Side-chain recognition between a nanobody and MSS4

The target was the guanine nucleotide exchange factor MSS4, with the sequence: MEEAAAAAAAAAAGEEEEEEAAAAGRERELVSADGRNRKAVLCQRCGSRVLLPGAALFSQRQLFLPSMRKKPALVDGSDPDGDLLQDHWLVDDMFSFENVGFTKDVGNIKFLVCADCEIGPIGWHCLDDKKSFYVALERVSHE

The starting binder was this nanobody, numbered sequentially like the target: QVQLVESGGGLVQPGRSLRLSCAASGYTFEPPYMAWYRQAPGKQRELVASINFDGIARYADSVKGRFTISRDNGKNTVYLQMNSLKPEDTAVYYCNVPRPHYWGQGTQVTVSS

The two are predicted to dock like this:
């Protein structure tokens, strides 16, 4: 019992350490020394390019994004399902986006979607902060 | 289906003004910006001005200080105020959203004595 519990605790600690090392490795692969995206940012569904390399700054901010779906039904903010996401590509120039669309306002928020295939939300924008557009790392792919 | 309809073109003398309008409809999701392009005879289509939904605008160097892009809050309409027109501004002016297939039919602007 005690030996089995200690082994389970050691295995759990090892698993957590591996996950932290893997996350640090992914950040090194994705984030440049100056904090920007090393790779192009792409739609996970259709592969269309959202951002060129270097166009965004890595930013950690806890933001709620509704669950991914085609043509998200976010017109009045009535969809309660989603994720609290921490890691984002911060874009300060809307003209840097190659292929995104924006939902109608949900309060003071617009969500970002892929304009080509309309899957989303992949990102978040507060209308009160005109220079801050966030694209969630977990909701896009990188090449 | 997205539709873009330009209006306001015409024939004017140098130094005069025109105001172009672009009415947009059929979006599922709002584009990040809308733009005006122009194409003179024998030339490639070129960007003139763009504006995002927050009202931030960009201009080609050849039109800075003479042209103003604006948008109507509450309508999907974008305007191009063209002042101090020159013969080199003669072109077909097109309204555009970033997707390749969302162009208007164009409106002719001719600046001539």

All structures and effects described here were predicted by computation, and none was tested by experiment.

The first mutant, carrying E30R in CDR1 and S50T in CDR2, was predicted to bind far worse than the starting design, which remained the template. Binder E30 had formed a salt bridge with target K110 and a backbone hydrogen bond with target F102, while binder S50 had rested against target F95. The mutant could not be placed reliably. Repulsion between arginine and lysine was a plausible cause, but the two substitutions were not separated.

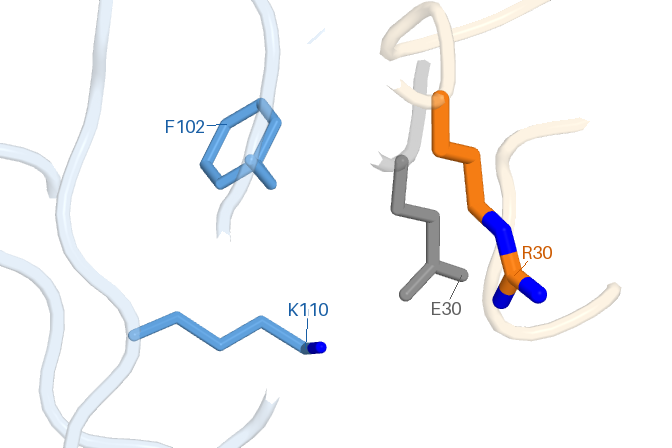
E30R beside target F102 and K110, with the old side chain gray, the new one orange and target residues blue. Throughout, dashed lines are the polar contacts of just the one model drawn; some don't hold up in repeat predictions, and the text doesn't count them.

With E30M, Y33L, F53H and R99K, the predicted hold on the target loosened greatly. In the template, binder Y33 had touched target F95, binder F53 had lain against target M94, F102 and K110, and binder R99 had met target D116. All these side chains changed along with the acidic one at position 30, and no dependable pose emerged to show which mattered.

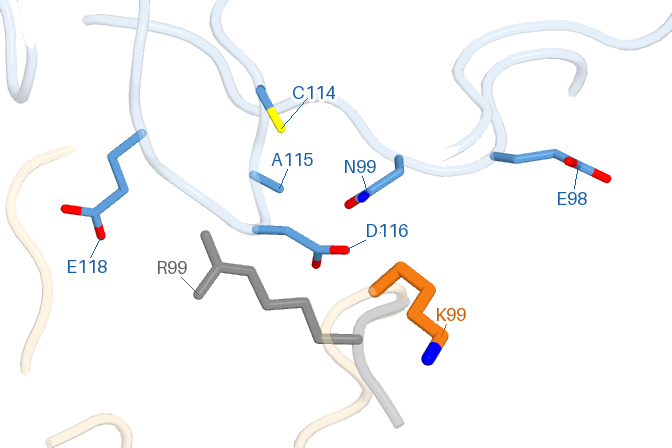
R99K overlaid on the template's pose, near target E98, N99, D116 and E118.

Introducing R99Y in CDR3 gave tighter predicted binding, and this mutant became the template. The arginine had packed against target D116 without forming a salt bridge, whereas the tyrosine lay against target N99. Elsewhere, binder P32 lost contact with target V100. A neutral side chain may have suited this polar loop better than a flexible, unpaired cation.

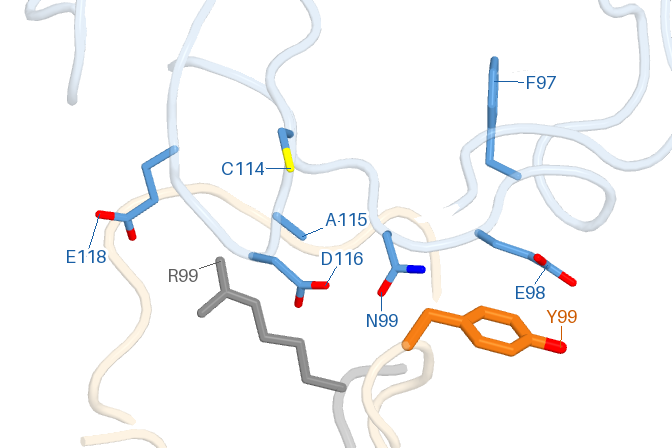
R99Y among target F97, E98, N99 and D116.

Together, F53Y and D54S made the nanobody a far weaker binder in the prediction. Binder Y53 kept the contacts with target M94, F102 and K110 and exchanged H125 for L127. Binder D54 had touched target K130, but serine found no lasting partner, and binder F29 slipped away from target K71, P72 and F102. Removing a carboxylate near a lysine may have contributed.

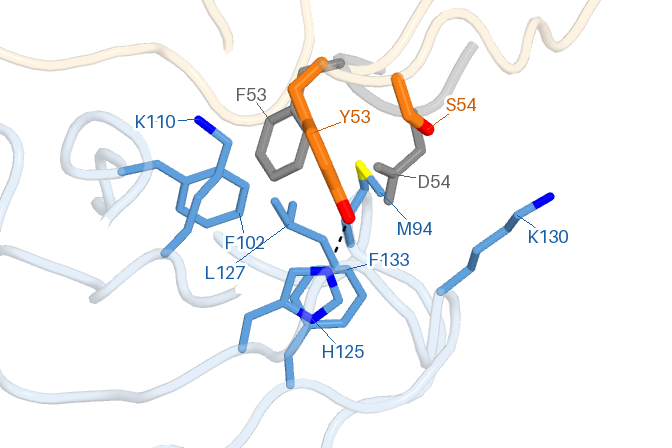
F53Y and D54S with target M94, F102, K110, H125, L127 and K130.

The mutant with P32A and Y33I was computed to bind much worse than the template. Alanine retained the proline's contacts with target M94 and F102, and isoleucine added target M94 to the tyrosine's contact with F95. Binder F29 again lost target K71, P72 and F102. The contacts at the substituted positions did not explain so large a decline.

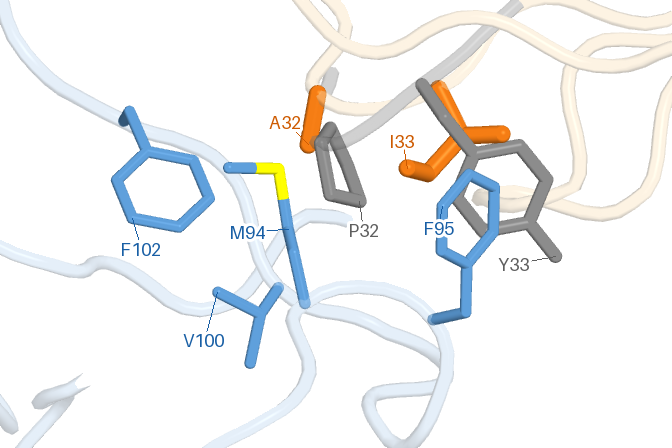
P32A and Y33I with target M94, F95, V100 and F102.

With E30M, F53V, R58Y and Y99T, the modelled hold was essentially unchanged, and the template was kept. In a shifted pose, binder M30 lost the salt bridge but preserved the backbone bond to target F102 and packed along target F102, T103 and K104. Binder V53 still reached target M94, F102 and K110. Binder Y58 gave up the arginine's salt bridge to target D93 and its contact with F95, while binder T99 hydrogen-bonded to the backbone of target E98. Gains apparently offset losses, so neither salt bridge was indispensable in every setting.

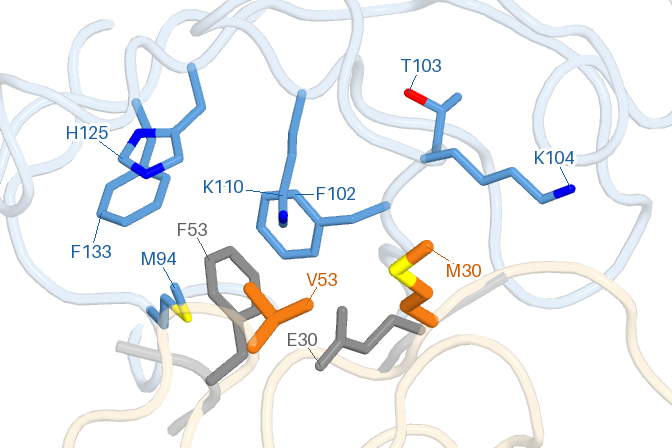
F53V and E30M with target M94, F102, T103, K104 and K110.

Introducing E30T and I51F led to far looser predicted binding, with no trustworthy pose. Threonine could not reproduce the glutamate's ion pair with target K110, and was probably too short to compensate by packing as methionine had. Binder I51 had only grazed target F95, so a phenylalanine there might instead have disturbed CDR2 itself.

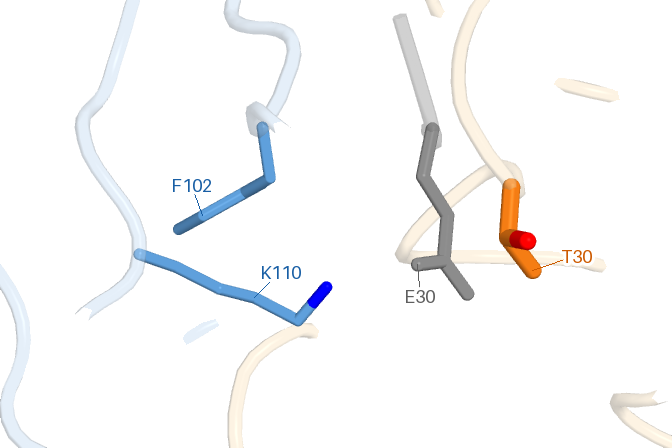
E30T overlaid on the template's pose, beside target F102 and K110.

The substitutions T28R, F29Y, Y33I and S50T made the nanobody bind worse in the model. Binder T28 had hydrogen-bonded to target E118, whereas arginine sat against the like charge of target K71. Binder Y29 kept target G101, F102, V113 and E118 but lost K71, P72 and T103. Binder I33 and T50 both maintained contact with target F95, which made positions 28 and 29 the likelier, though unproven, sources of the loss.

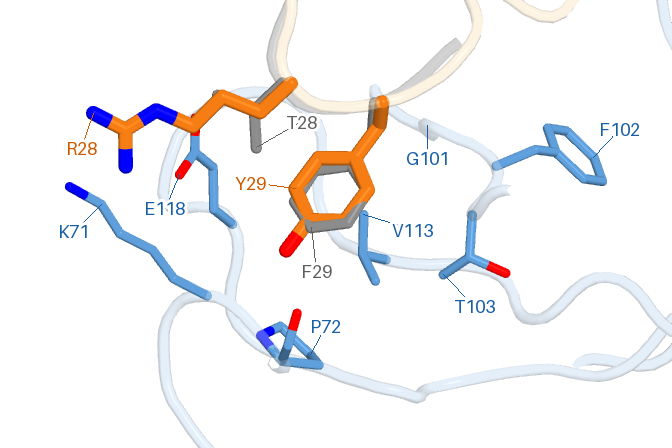
F29Y and T28R with target K71, P72, G101, F102, V113 and E118.

The R58L mutant was expected to bind far worse. Leucine at this CDR2 position still touched target F95, but the salt bridge to target D93 disappeared, as did the contact between binder N52 and target F95. Hydrophobic contact apparently could not replace the ion pair when no other substitution compensated.

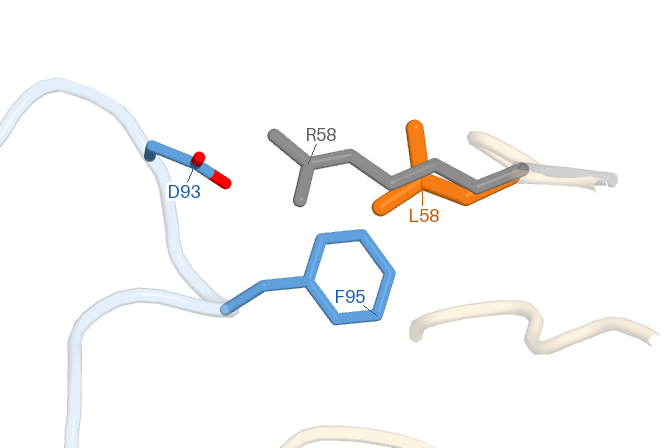
R58L beside target D93 and F95.

With R58K, the predicted hold stayed about the same, and the template retained arginine. Lysine did the converse of leucine, keeping the salt bridge to target D93 and giving up the packing against target F95. In this template, positive charge thus seemed the more valuable of the arginine's two contributions.

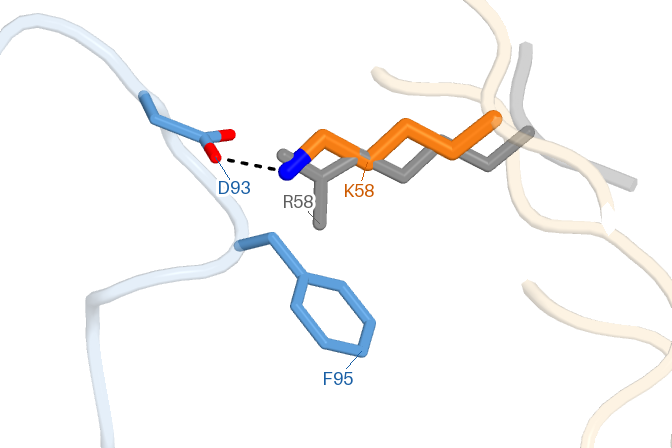
R58K beside target D93 and F95.

Introducing F53Y alone left predicted binding steady, and the substitution was not adopted. The ring stayed against target M94, F102 and K110, losing H125 but gaining a hydrogen bond to K110. Since tyrosine was tolerated, the large loss seen earlier with F53Y and D54S pointed to D54S, alone or in combination with it.

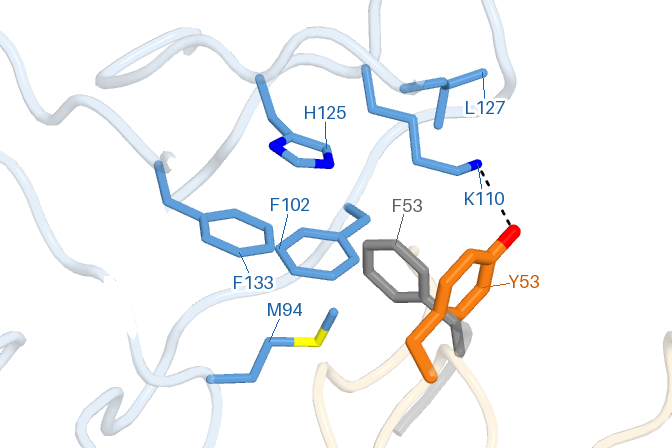
F53Y with target M94, F102, K110 and H125.

Combining P31I, P32I, I51L and I56V made predicted binding much weaker, and no reliable complex resulted. Binder P32 had packed against target M94 and F102. The others had been peripheral, with binder P31 just brushing target V100, and binder I51 and I56 skimming target F95. Replacing two consecutive prolines may have reshaped CDR1, although no single substitution could be blamed.

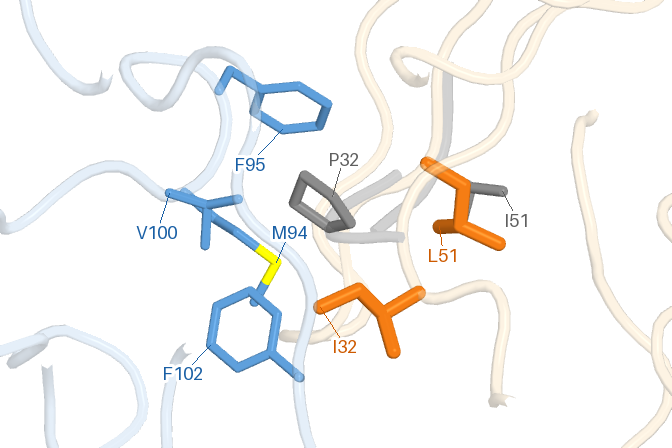
P32I and I51L overlaid on the template's pose, with target M94, F95, V100 and F102.

The mutant bearing F29R, P32W, N52Y and Y99S was predicted to bind far worse, and its placement was uncertain. Binder F29 had made the broadest contact in the template, spanning target K71, P72, G101, F102, T103, V113 and E118. Arginine put a charge in place of that ring, while large aromatics replaced binder P32 and N52, both neighbors of target M94. Lost packing and crowding were both plausible, and the tyrosine that had met target N99 was gone too.

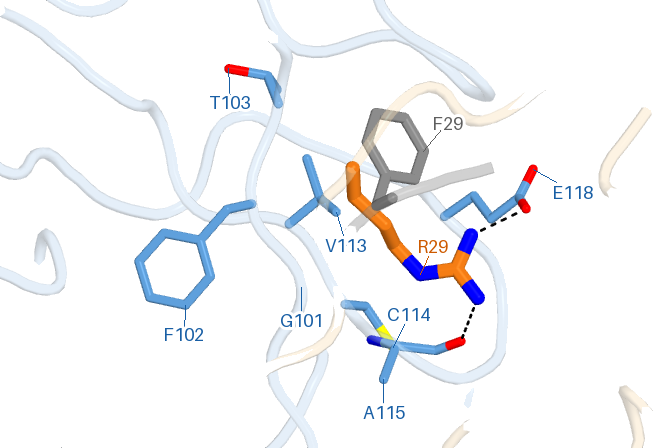
F29R with target G101, F102, T103, V113 and E118.

With N52W and Y99F, the computed hold loosened sharply, leaving no convincing pose. The small binder N52 had fitted against target M94 and F95, where tryptophan may have lacked room. Phenylalanine removed only the hydroxyl from the ring next to target N99, a milder change whose effect was not isolated.

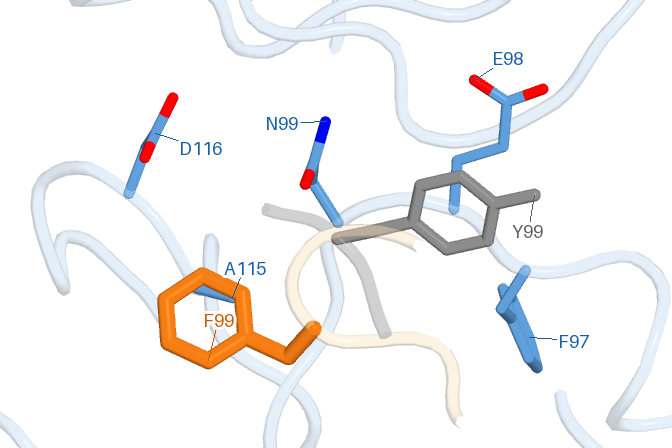
Y99F with target F97, E98, N99, A115 and D116.

Introducing F53L and P100S produced tighter predicted binding, and both entered the template. Leucine kept target M94 and F102 while releasing K110 and H125, so an aromatic ring appeared unnecessary there. Binder P100 had scarcely reached target N99 and D116, and serine made no persistent contact. Its neighbors gained, however: binder Y99 met target V100, as did binder P32, and binder H101 hydrogen-bonded to target D116. Removing the proline may have let CDR3 settle differently, but the credit belonged to the pair.

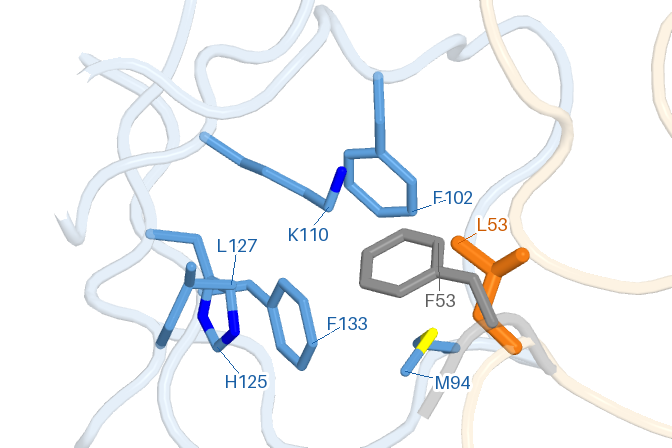
F53L with target M94, F102, K110 and H125.

The set P32H, Y33I, N52S and R58K made the nanobody bind better in the prediction, and all four were carried forward. Histidine preserved the proline's packing against target M94, V100 and F102, added F97, and hydrogen-bonded to the backbone of target F97, E98 and V100. Binder I33 and K58 touched target F95, the lysine without a salt bridge, and binder S52 kept target M94 and F95. Binder F29 lost target K71, P72 and F102 but gained A115. The histidine's combination of packing and polar bonds was the most conspicuous gain, although it was never tested alone.

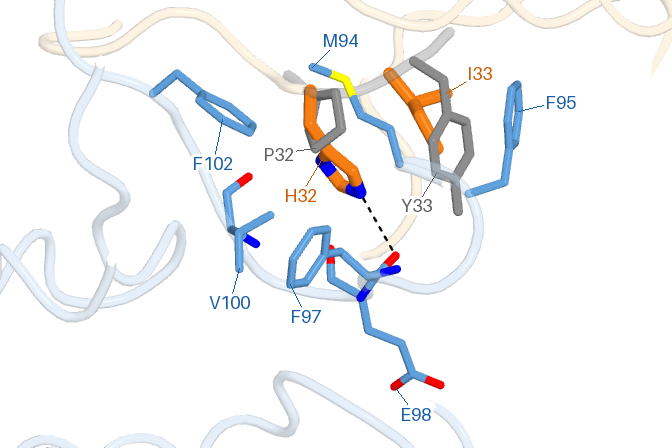
P32H and Y33I with target M94, F95, F97, E98, V100 and F102.

The mutant with T28I, F29H, H32W and L53M was modelled as binding far worse than this new template, with no well-defined pose. Isoleucine lacked the hydroxyl that had suited binder T28 to hydrogen bonding with target E118, and binder H29 offered a more polar ring to target V113 and A115. Tryptophan was probably too large to reproduce the backbone bonds of binder H32. The effect of methionine, replacing a leucine that had touched target M94, F102 and K110, could not be separated.

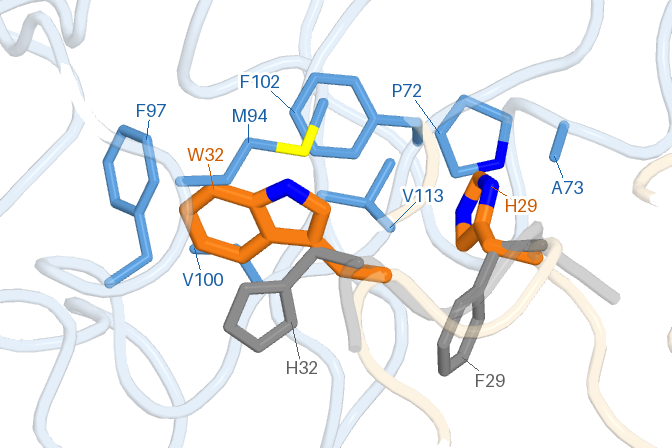
H32W and F29H overlaid on the template's pose, with target P72, M94, F97, V100, F102 and V113.

With I56D, the predicted hold was about the same, and the template kept isoleucine. This CDR2 position traded packing against target F95 for a salt bridge with target K131. The new ion pair may have only repaid the lost nonpolar contact and the cost of stripping water from the charges.

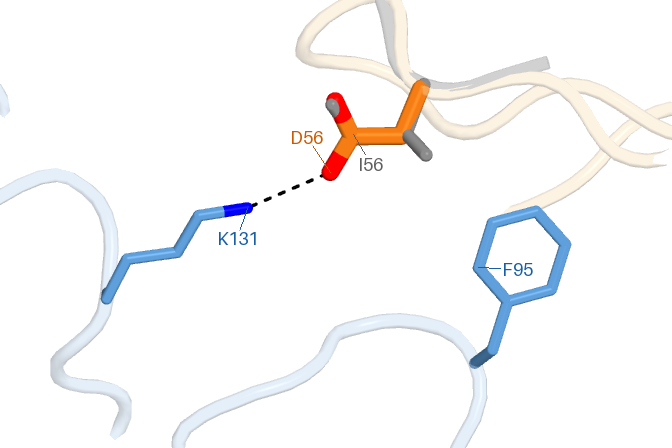
I56D beside target F95 and K131.

The best design overall carried P32H, Y33I, N52S, F53L, R58K, R99Y and P100S. It was predicted to bind far better than the starting nanobody, through a confidently modelled interface, and its sequence was: QVQLVESGGGLVQPGRSLRLSCAASGYTFEPHIMAWYRQAPGKQRELVASISLDGIAKYADSVKGRFTISRDNGKNTVYLQMNSLKPEDTAVYYCNVPYSHYWGQGTQVTVSS

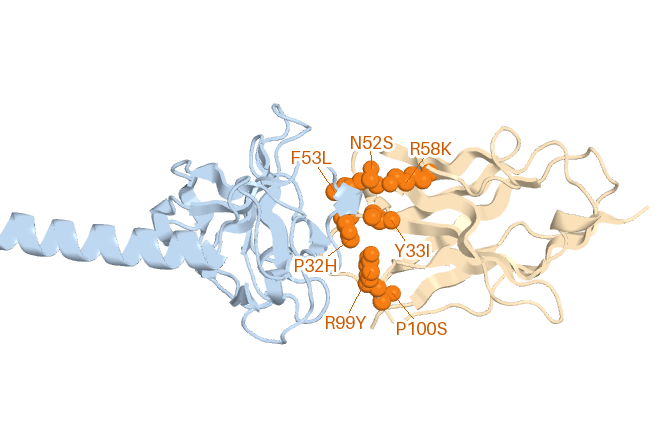
The whole final complex, with the target pale blue, the binder pale orange and the side chains that differ from the start as orange spheres.

The predictions favored a binder whose CDR1 carried much of the interface. There, T28 hydrogen-bonded to target E118, the nonpolar ring of F29 covered target G101, V113 and A115, and E30 paired with target K110 and the backbone of target F102. At binder position 32, the best design used a compact ring able both to pack and to hydrogen-bond to the target backbone.

Around the hydrophobic patch of target M94, F95 and F102, the favored binder residues were aliphatic at 33 and 53 and small at 52. Aspartate was best retained at binder position 54 and a positive side chain at 58, while tyrosine was preferred to arginine at 99. The clearest change to avoid was leucine at 58. Combined mutants also argued, less directly, against arginine at binder positions 28 to 30, more polar replacements for F29, tryptophan at 32 and large aromatics at 52.